# Fitting a minibinder to the helical face of a ferredoxin

The surface this binder covers is mostly helical, with an exposed phenylalanine and small residues in the middle and charged side chains, many of them arginines, around them. It belongs to a 4Fe-4S ferredoxin from the TACK group of archaea. The 91-residue minibinder meets it mainly with its third strand and second helix.

Target sequence: MRLMDTSVRSGYLRGFRKILLYGSCLNEDLLRGFDDYAKLSCCLEEEHANMIGFKLAGILARGDYDEIAVLTVDGSLHCVQLHHLVEEVCRIVRNPPARRHMVVVDGEIRGIPEDAVKISRYLSKVSKLCKCENPQ

Starting binder: GKTKEVLRYGPLMMASIEQDEDGVDILVGFDLEAVPDDVDDEELVDEMRREFERFLRDFPYESEEDERYAREMVRIFRRSFRFHLRMWRNR

Folding the sequences together gives this model.
Amino acid sequence: MRLMDTSVRSGYLRGFRKILLYGSCLNEDLLRGFDDYAKLSCCLEEEHANMIGFKLAGILARGDYDEIAVLTVDGSLHCVQLHHLVEEVCRIVRNPPARRHMVVVDGEIRGIPEDAVKISRYLSKVSKLCKCENPQ
Amino acid sequence: GKTKEVLRYGPLMMASIEQDEDGVDILVGFDLEAVPDDVDDEELVDEMRREFERFLRDFPYESEEDERYAREMVRIFRRSFRFHLRMWRNR
């Protein structure tokens, strides 16, 4: 179901304690492991981040969810933006759910720690990691 | 039935409230390119929050739960708009 088309009180959402927010370009076969999640799609190429963020905040504020999972392709500007947007929404809402970040690499889902999402906002910190690959 | 109200606040903001038997759905979008260069950020945030709050306050909610939800959305709007405005100023 598209995030922007979903009522904050929809009957679909009431059946779940967990939300999966995913990029609309993903192969839906990748969603097989998420039967206990409400599955909401979005596209940052077609939808403004401020509208997506506000809508998500409205859903989280209206319901009581244990977890929000974010699943995108890896390496695109929009995938990084969506992960950061969810972190910001969870800073804004009261009693935010736990966050789970994931990317698709070579057709497989990989978990990404919150710290990796956080560091990716700061090129100076990322630059230090690249320098630390040198021995010494 | 269904009730829908829309706010257009200059070029900066459009908001909507839709109410049906499932509840209320509140949407807002803002155009950061329309933000004036010479306006104090906190004054603009307060102005936008007041207009959004007035729009939501005047709506005929069918339940106190929906009205409380709308008040929470005013708080969320203020923090969200401030965040995006700050990012826009620092671009």

Every structure and outcome here is computed, and none comes from a binding measurement. A script chooses each edit and applies it to the working design, meaning the best design so far, against which the mutant is then judged.

## The early turns of the second helix

What does E65S do to the starting design? It is predicted to weaken binding sharply. The binder's Glu65 forms a salt bridge with the target's Arg62, which the short, neutral serine hardly reaches. Nearby, binder Tyr69 loses its hydrogen bond to target Gly58 and its packing against Ala61, so the cost may extend beyond one charge pair.

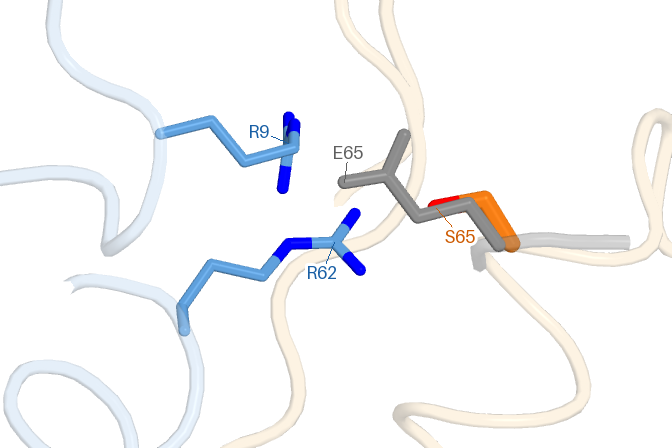
E65S beside target Arg9 and Arg62, with the old side chain gray, the new one orange and target residues blue. Dashes in these pictures mark polar contacts in a single prediction; a bond that most other predictions lack is treated as absent in the text.

How does M73L fare, two turns along the helix? This mutant underperforms badly in silico. Binder Met73 lies against the target's Phe54 and Gly58, and with leucine the complex cannot be modelled reliably. Both side chains are hydrophobic, but branched leucine may not fit where slender, flexible methionine does.

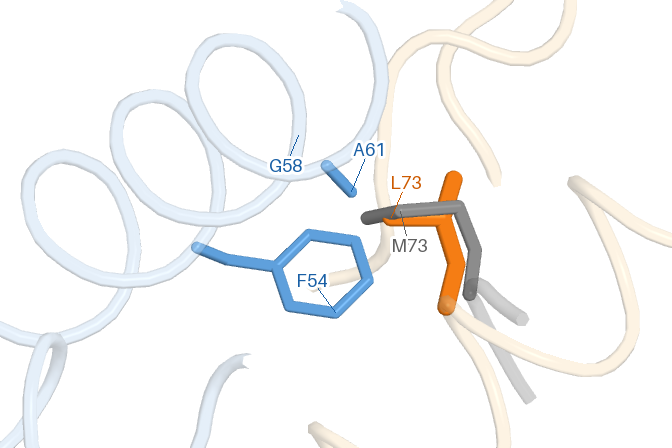
M73L with target Phe54, Gly58 and Ala61.

## Along the third strand

What happens when L27E puts a charge on the strand? Binding is predicted to strengthen, and this mutant becomes the working design. Binder Leu27 only rests against the target's Lys55, whereas glutamate forms a salt bridge with it. No other contacts change, so pairing with the lysine's positive tip is the likely source of the gain.

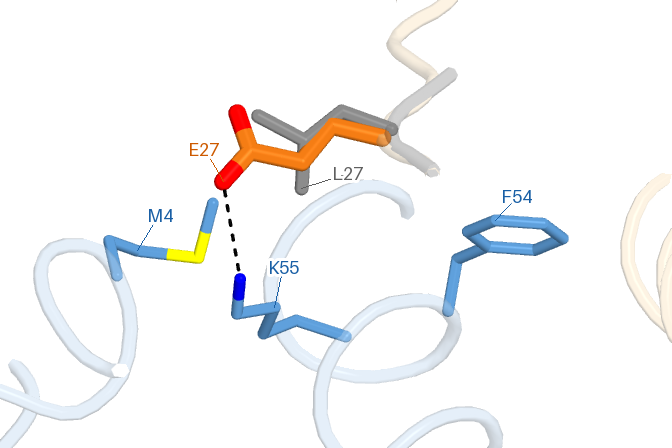
L27E with target Met4, Phe54 and Lys55.

And I26R, one position earlier? It is predicted to weaken binding greatly. Binder Ile26 packs against the target's Phe54, and the arginine mutant yields no dependable placement on the target. A charged group may be unwelcome beside that ring, though there are no trustworthy new contacts to confirm this.

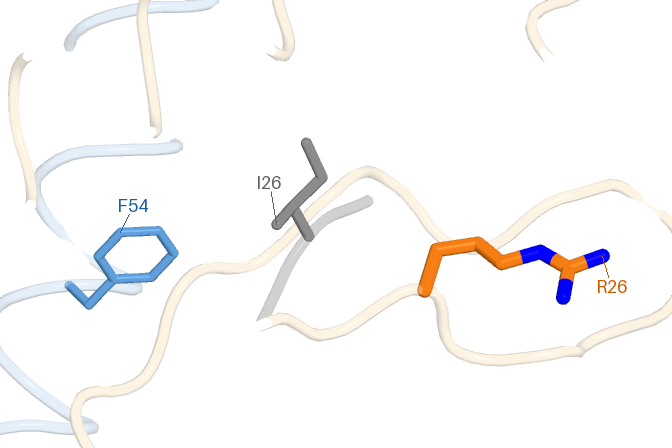
I26R laid onto the earlier design's pose, beside target Phe54.

What comes of E27T? The mutant underperforms in silico, so the binder keeps Glu27. Threonine gives up the salt bridge to the target's Lys55 and merely grazes Phe54. Glutamate has now outperformed both a hydrophobic and a small polar residue here, which suggests that its charge and reach are what count.

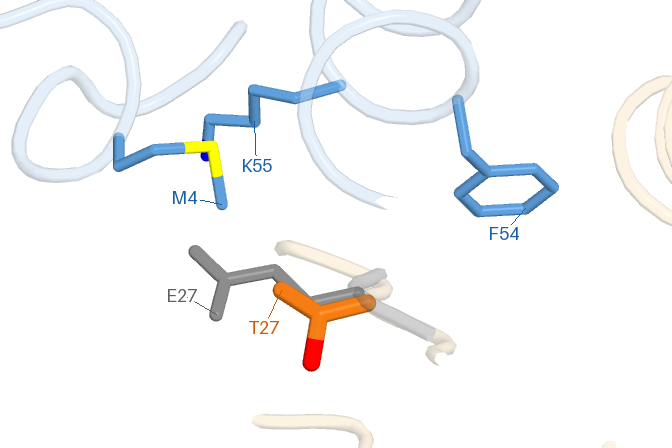
E27T with target Met4, Phe54 and Lys55.

How does the strand respond to F30P? Predicted binding weakens severely. Binder Phe30 packs against the target's Asn50 and hydrogen-bonds to it through its own backbone, while proline only brushes Asn50 and Met51. Other contacts rearrange: a few appear, but binder Asp25 loses target Lys55, and binder Ile26 and Phe52 leave target Phe54. Proline lacks a backbone NH and restricts the chain's shape, so it plausibly disturbs the whole strand.

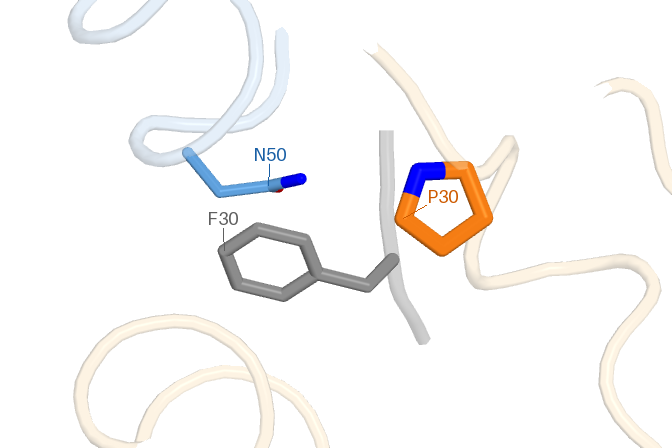
F30P next to target Asn50.

## The length of the second helix

What is the effect of H84N, toward the helix's far end? It underperforms the working design in silico. Binder His84 sits against the target's Ala49 and Asn50, but asparagine finds no lasting partner, and binder Phe77 also loses touch with target Phe54. The histidine ring probably fills space that the smaller amide leaves empty.

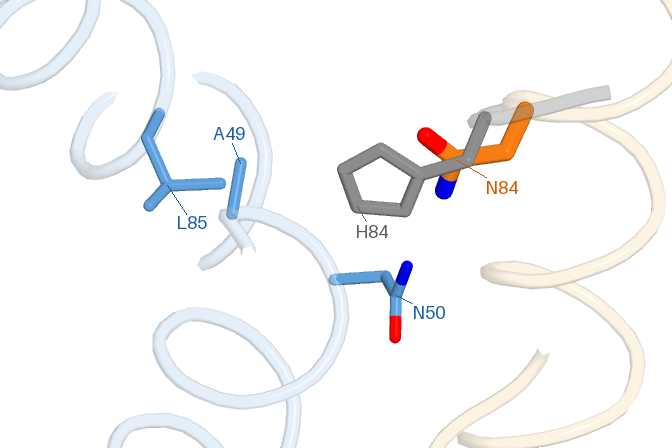
H84N with target Ala49, Asn50 and Leu85.

What about its neighbor, with F83R? This edit is predicted to weaken binding by a wide margin. Binder Phe83 packs against the target's Glu88. Arginine makes a salt bridge to that glutamate and touches Ile92, but also comes close to the target's positive Arg91. Repulsion and the loss of the aromatic ring may outweigh the new pair, even with extra contacts forming at target Ser7 and Arg9.

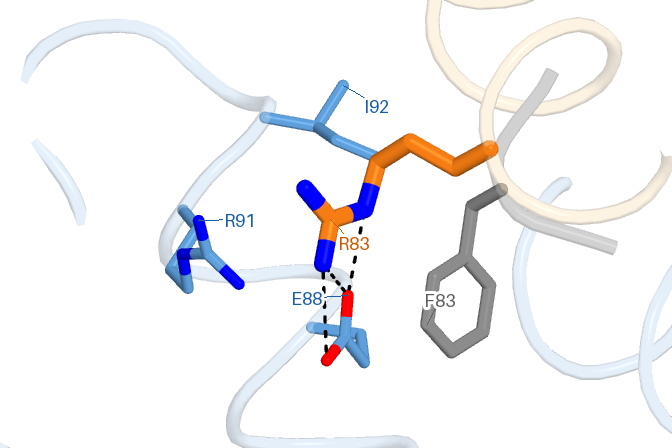
F83R among target Glu88, Arg91 and Ile92.

Does Y69F, which removes just a hydroxyl, make a difference? Yes, it is predicted to weaken binding. Like binder Tyr69, phenylalanine packs against the target's Val8, Gly58, Ala61 and Arg62, but it cannot make the hydrogen bond to the Gly58 backbone. With the ring's contacts preserved, that missing bond is the most likely explanation.

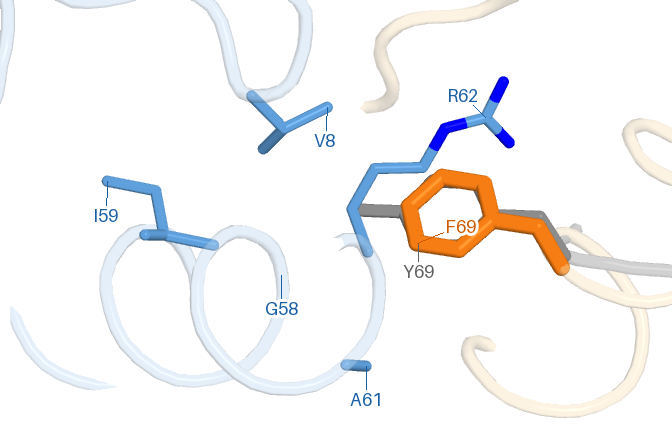
Y69F with target Val8, Gly58, Ile59, Ala61 and Arg62.

## Toward the ends of the strand

Where does F30H, a swap of one ring for another, leave the design? It underperforms in silico. Histidine keeps both the backbone hydrogen bond and the packing that binder Phe30 has with the target's Asn50, so the contacts do not explain the drop. The larger, more hydrophobic ring may simply suit this position better.

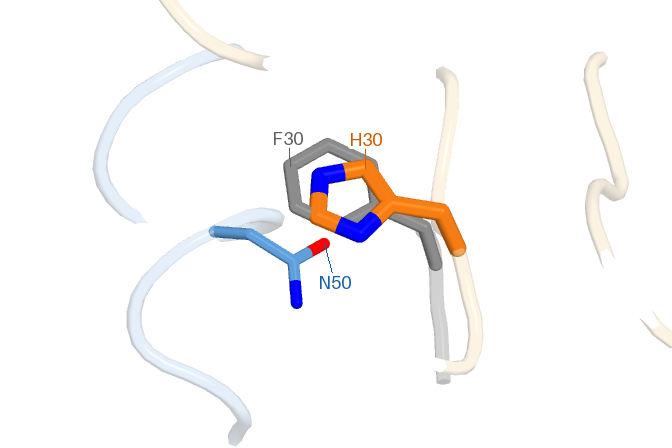
F30H next to target Asn50.

What follows from G23K, near the start of the strand? Predicted binding becomes much weaker. Binder Gly23 only skims the target's Arg9, whereas lysine ends up near the like-charged Arg14, and the binder shifts on the target. Despite some new contacts, its Asp25 loses the salt bridge to target Lys55, and its Ile26 and Val28 come off target Phe54. Repulsion, the loss of glycine's flexibility, or both could be responsible.

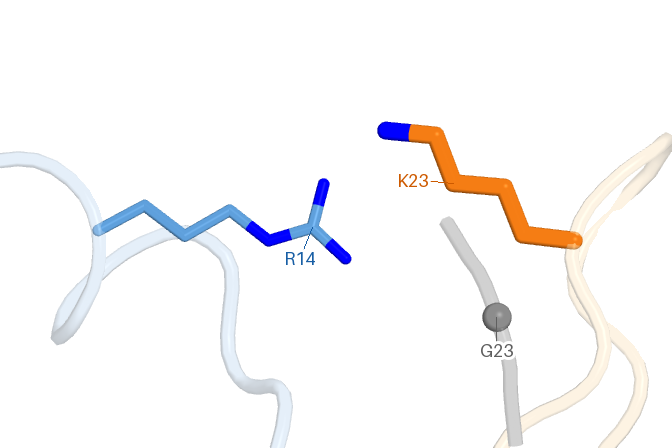
G23K near target Arg14, with the old binder laid onto the new pose.

## Around the target's Phe54

What does the bulkier side chain of S80Y do in the second helix? This mutant outperforms the working design in silico and takes its place, carrying Glu27 along. Binder Ser80 scarcely reaches the target's Ile92. Tyrosine packs against target Asn50, Gly53, Phe54 and Ile92, with its hydroxyl in hydrogen-bonding reach of the backbone at Ala49, Asn50, Gly53 and Phe54, though it is unlikely to make all those bonds at once.

Because the target's Gly53 has no side chain, it probably leaves room for a ring to settle close to the helix. Binder Ile26 and Ile76 give up their packing against target Phe54, apparently an affordable trade.

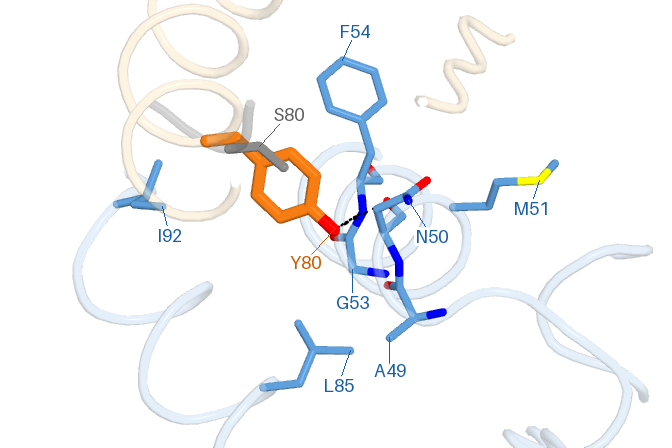
S80Y with target Ala49, Asn50, Gly53, Phe54 and Ile92 among the residues drawn.

With Tyr80 in place, how does I26E turn out? It is predicted to weaken binding substantially. Binder Ile26 now has only a glancing contact with target Phe54, and glutamate holds no stable contact at all. Among several exchanges elsewhere, binder Asp66 gains a salt bridge to target Arg9, while binder Asp22 and Glu27 lose theirs to target Arg14 and Lys55. Both charges have fared poorly at position 26, so isoleucine may help to seat the strand.

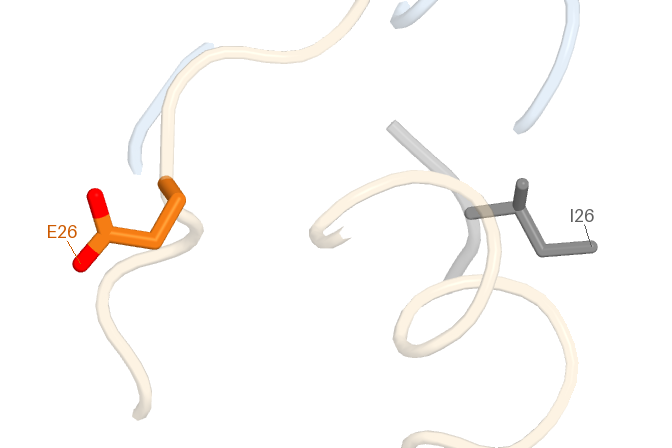
I26E with the old binder laid onto the new pose and no target residue close enough to draw.

What happens with Y80R? The mutant underperforms heavily in silico, and Tyr80 stays. Arginine still touches the target's Gly53 and Ile92 and adds a salt bridge to Glu88, but it keeps a hydrogen bond to the target backbone only at Asn50 and no longer packs against Asn50 or Phe54. Binder His84 and Phe77, respectively, lose those same two partners. The site seems to favor a broad ring over an extra charge pair.

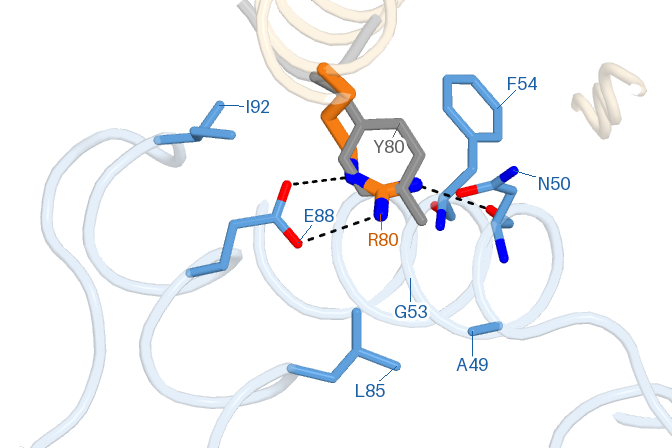
Y80R with target residues including Asn50, Gly53, Phe54, Glu88 and Ile92.

How does a larger side chain fare on the strand, in V28W? Binding is predicted to weaken markedly. Binder Val28 and its tryptophan replacement both pack against the target's Phe54, and nothing else in the contacts accounts for the result. Valine favors strands, and the much larger indole may crowd its surroundings.

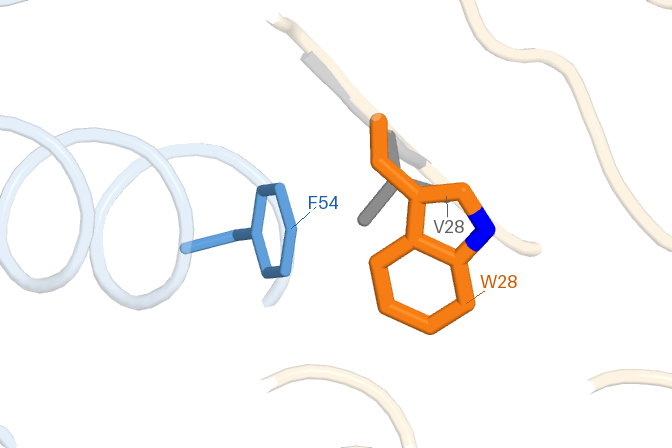
V28W against target Phe54.

What does D25P do, earlier in the same strand? It falls far short of the working design in silico. Binder Asp25 packs against the target's Ser7 and Val8, hydrogen-bonds to Ser7 and the Val8 backbone, and forms a salt bridge with Lys55. Proline trades all of that for a faint touch on Phe54. Binder Glu27 also loses target Lys55, and binder Phe30 its backbone bond to target Asn50, which suggests a displaced strand as well as a missing carboxylate.

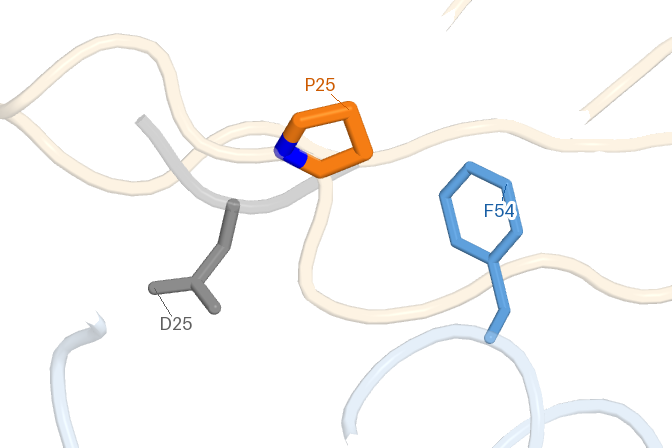
D25P near target Phe54, with the old binder laid onto the new pose.

## Beside the target's Ile92

What changes with R79M in the second helix? Predicted binding is essentially unchanged, and the edit is not carried forward. Binder Arg79 hydrogen-bonds to the backbone of the target's Arg91 and Ile92 and packs against Ile92. Methionine retains only the packing, while binder Asp66 gains a salt bridge to target Arg9. Either those hydrogen bonds add little, or the new pair offsets their loss.

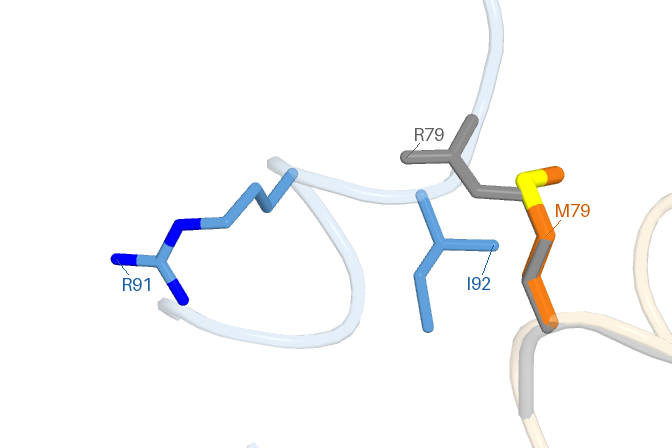
R79M with target Arg91 and Ile92.

## What this surface wants from a binder

The best design overall combines L27E and S80Y. It far outperforms the starting binder in silico, and its interface is predicted with confidence.

Final binder: GKTKEVLRYGPLMMASIEQDEDGVDIEVGFDLEAVPDDVDDEELVDEMRREFERFLRDFPYESEEDERYAREMVRIFRRYFRFHLRMWRNR

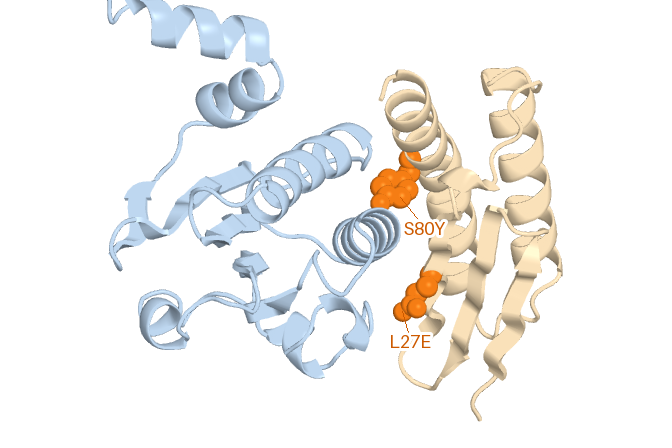
The whole final complex, with the target pale blue, the binder pale orange and the changed side chains, Glu27 and Tyr80, as orange spheres.

At the center, the predictions favor closely fitted hydrophobic side chains around the target's Phe54: a compact valine at binder position 28 and a flexible methionine at 73, accompanied by Phe52 and Phe77, which are not varied here. They favor tyrosines at 69 and 80, where a ring can lie over a target glycine and a hydroxyl can reach the backbone. Near the target's Asn50 they prefer the binder's Phe30 and His84 to the alternatives tried, and beside its Glu88 they prefer Phe83 to arginine.

Around that center, the predictions favor acidic residues with a positive partner in reach, especially binder Asp25 and Glu27 at the target's Lys55. Binder Glu65 is also preferred to serine, although its salt bridge to target Arg62 belongs to the starting model, and in the final one binder Asp66 makes that pairing. Position 79 tolerates methionine as well as arginine.

The edits that the predictions argue against are proline in the binder's strand, either charge at position 26, tryptophan's bulk at 28, and positive side chains at 23, 80 or 83. A new salt bridge to the target's Glu88 does not make up for a lost aromatic ring in either mutant that forms one.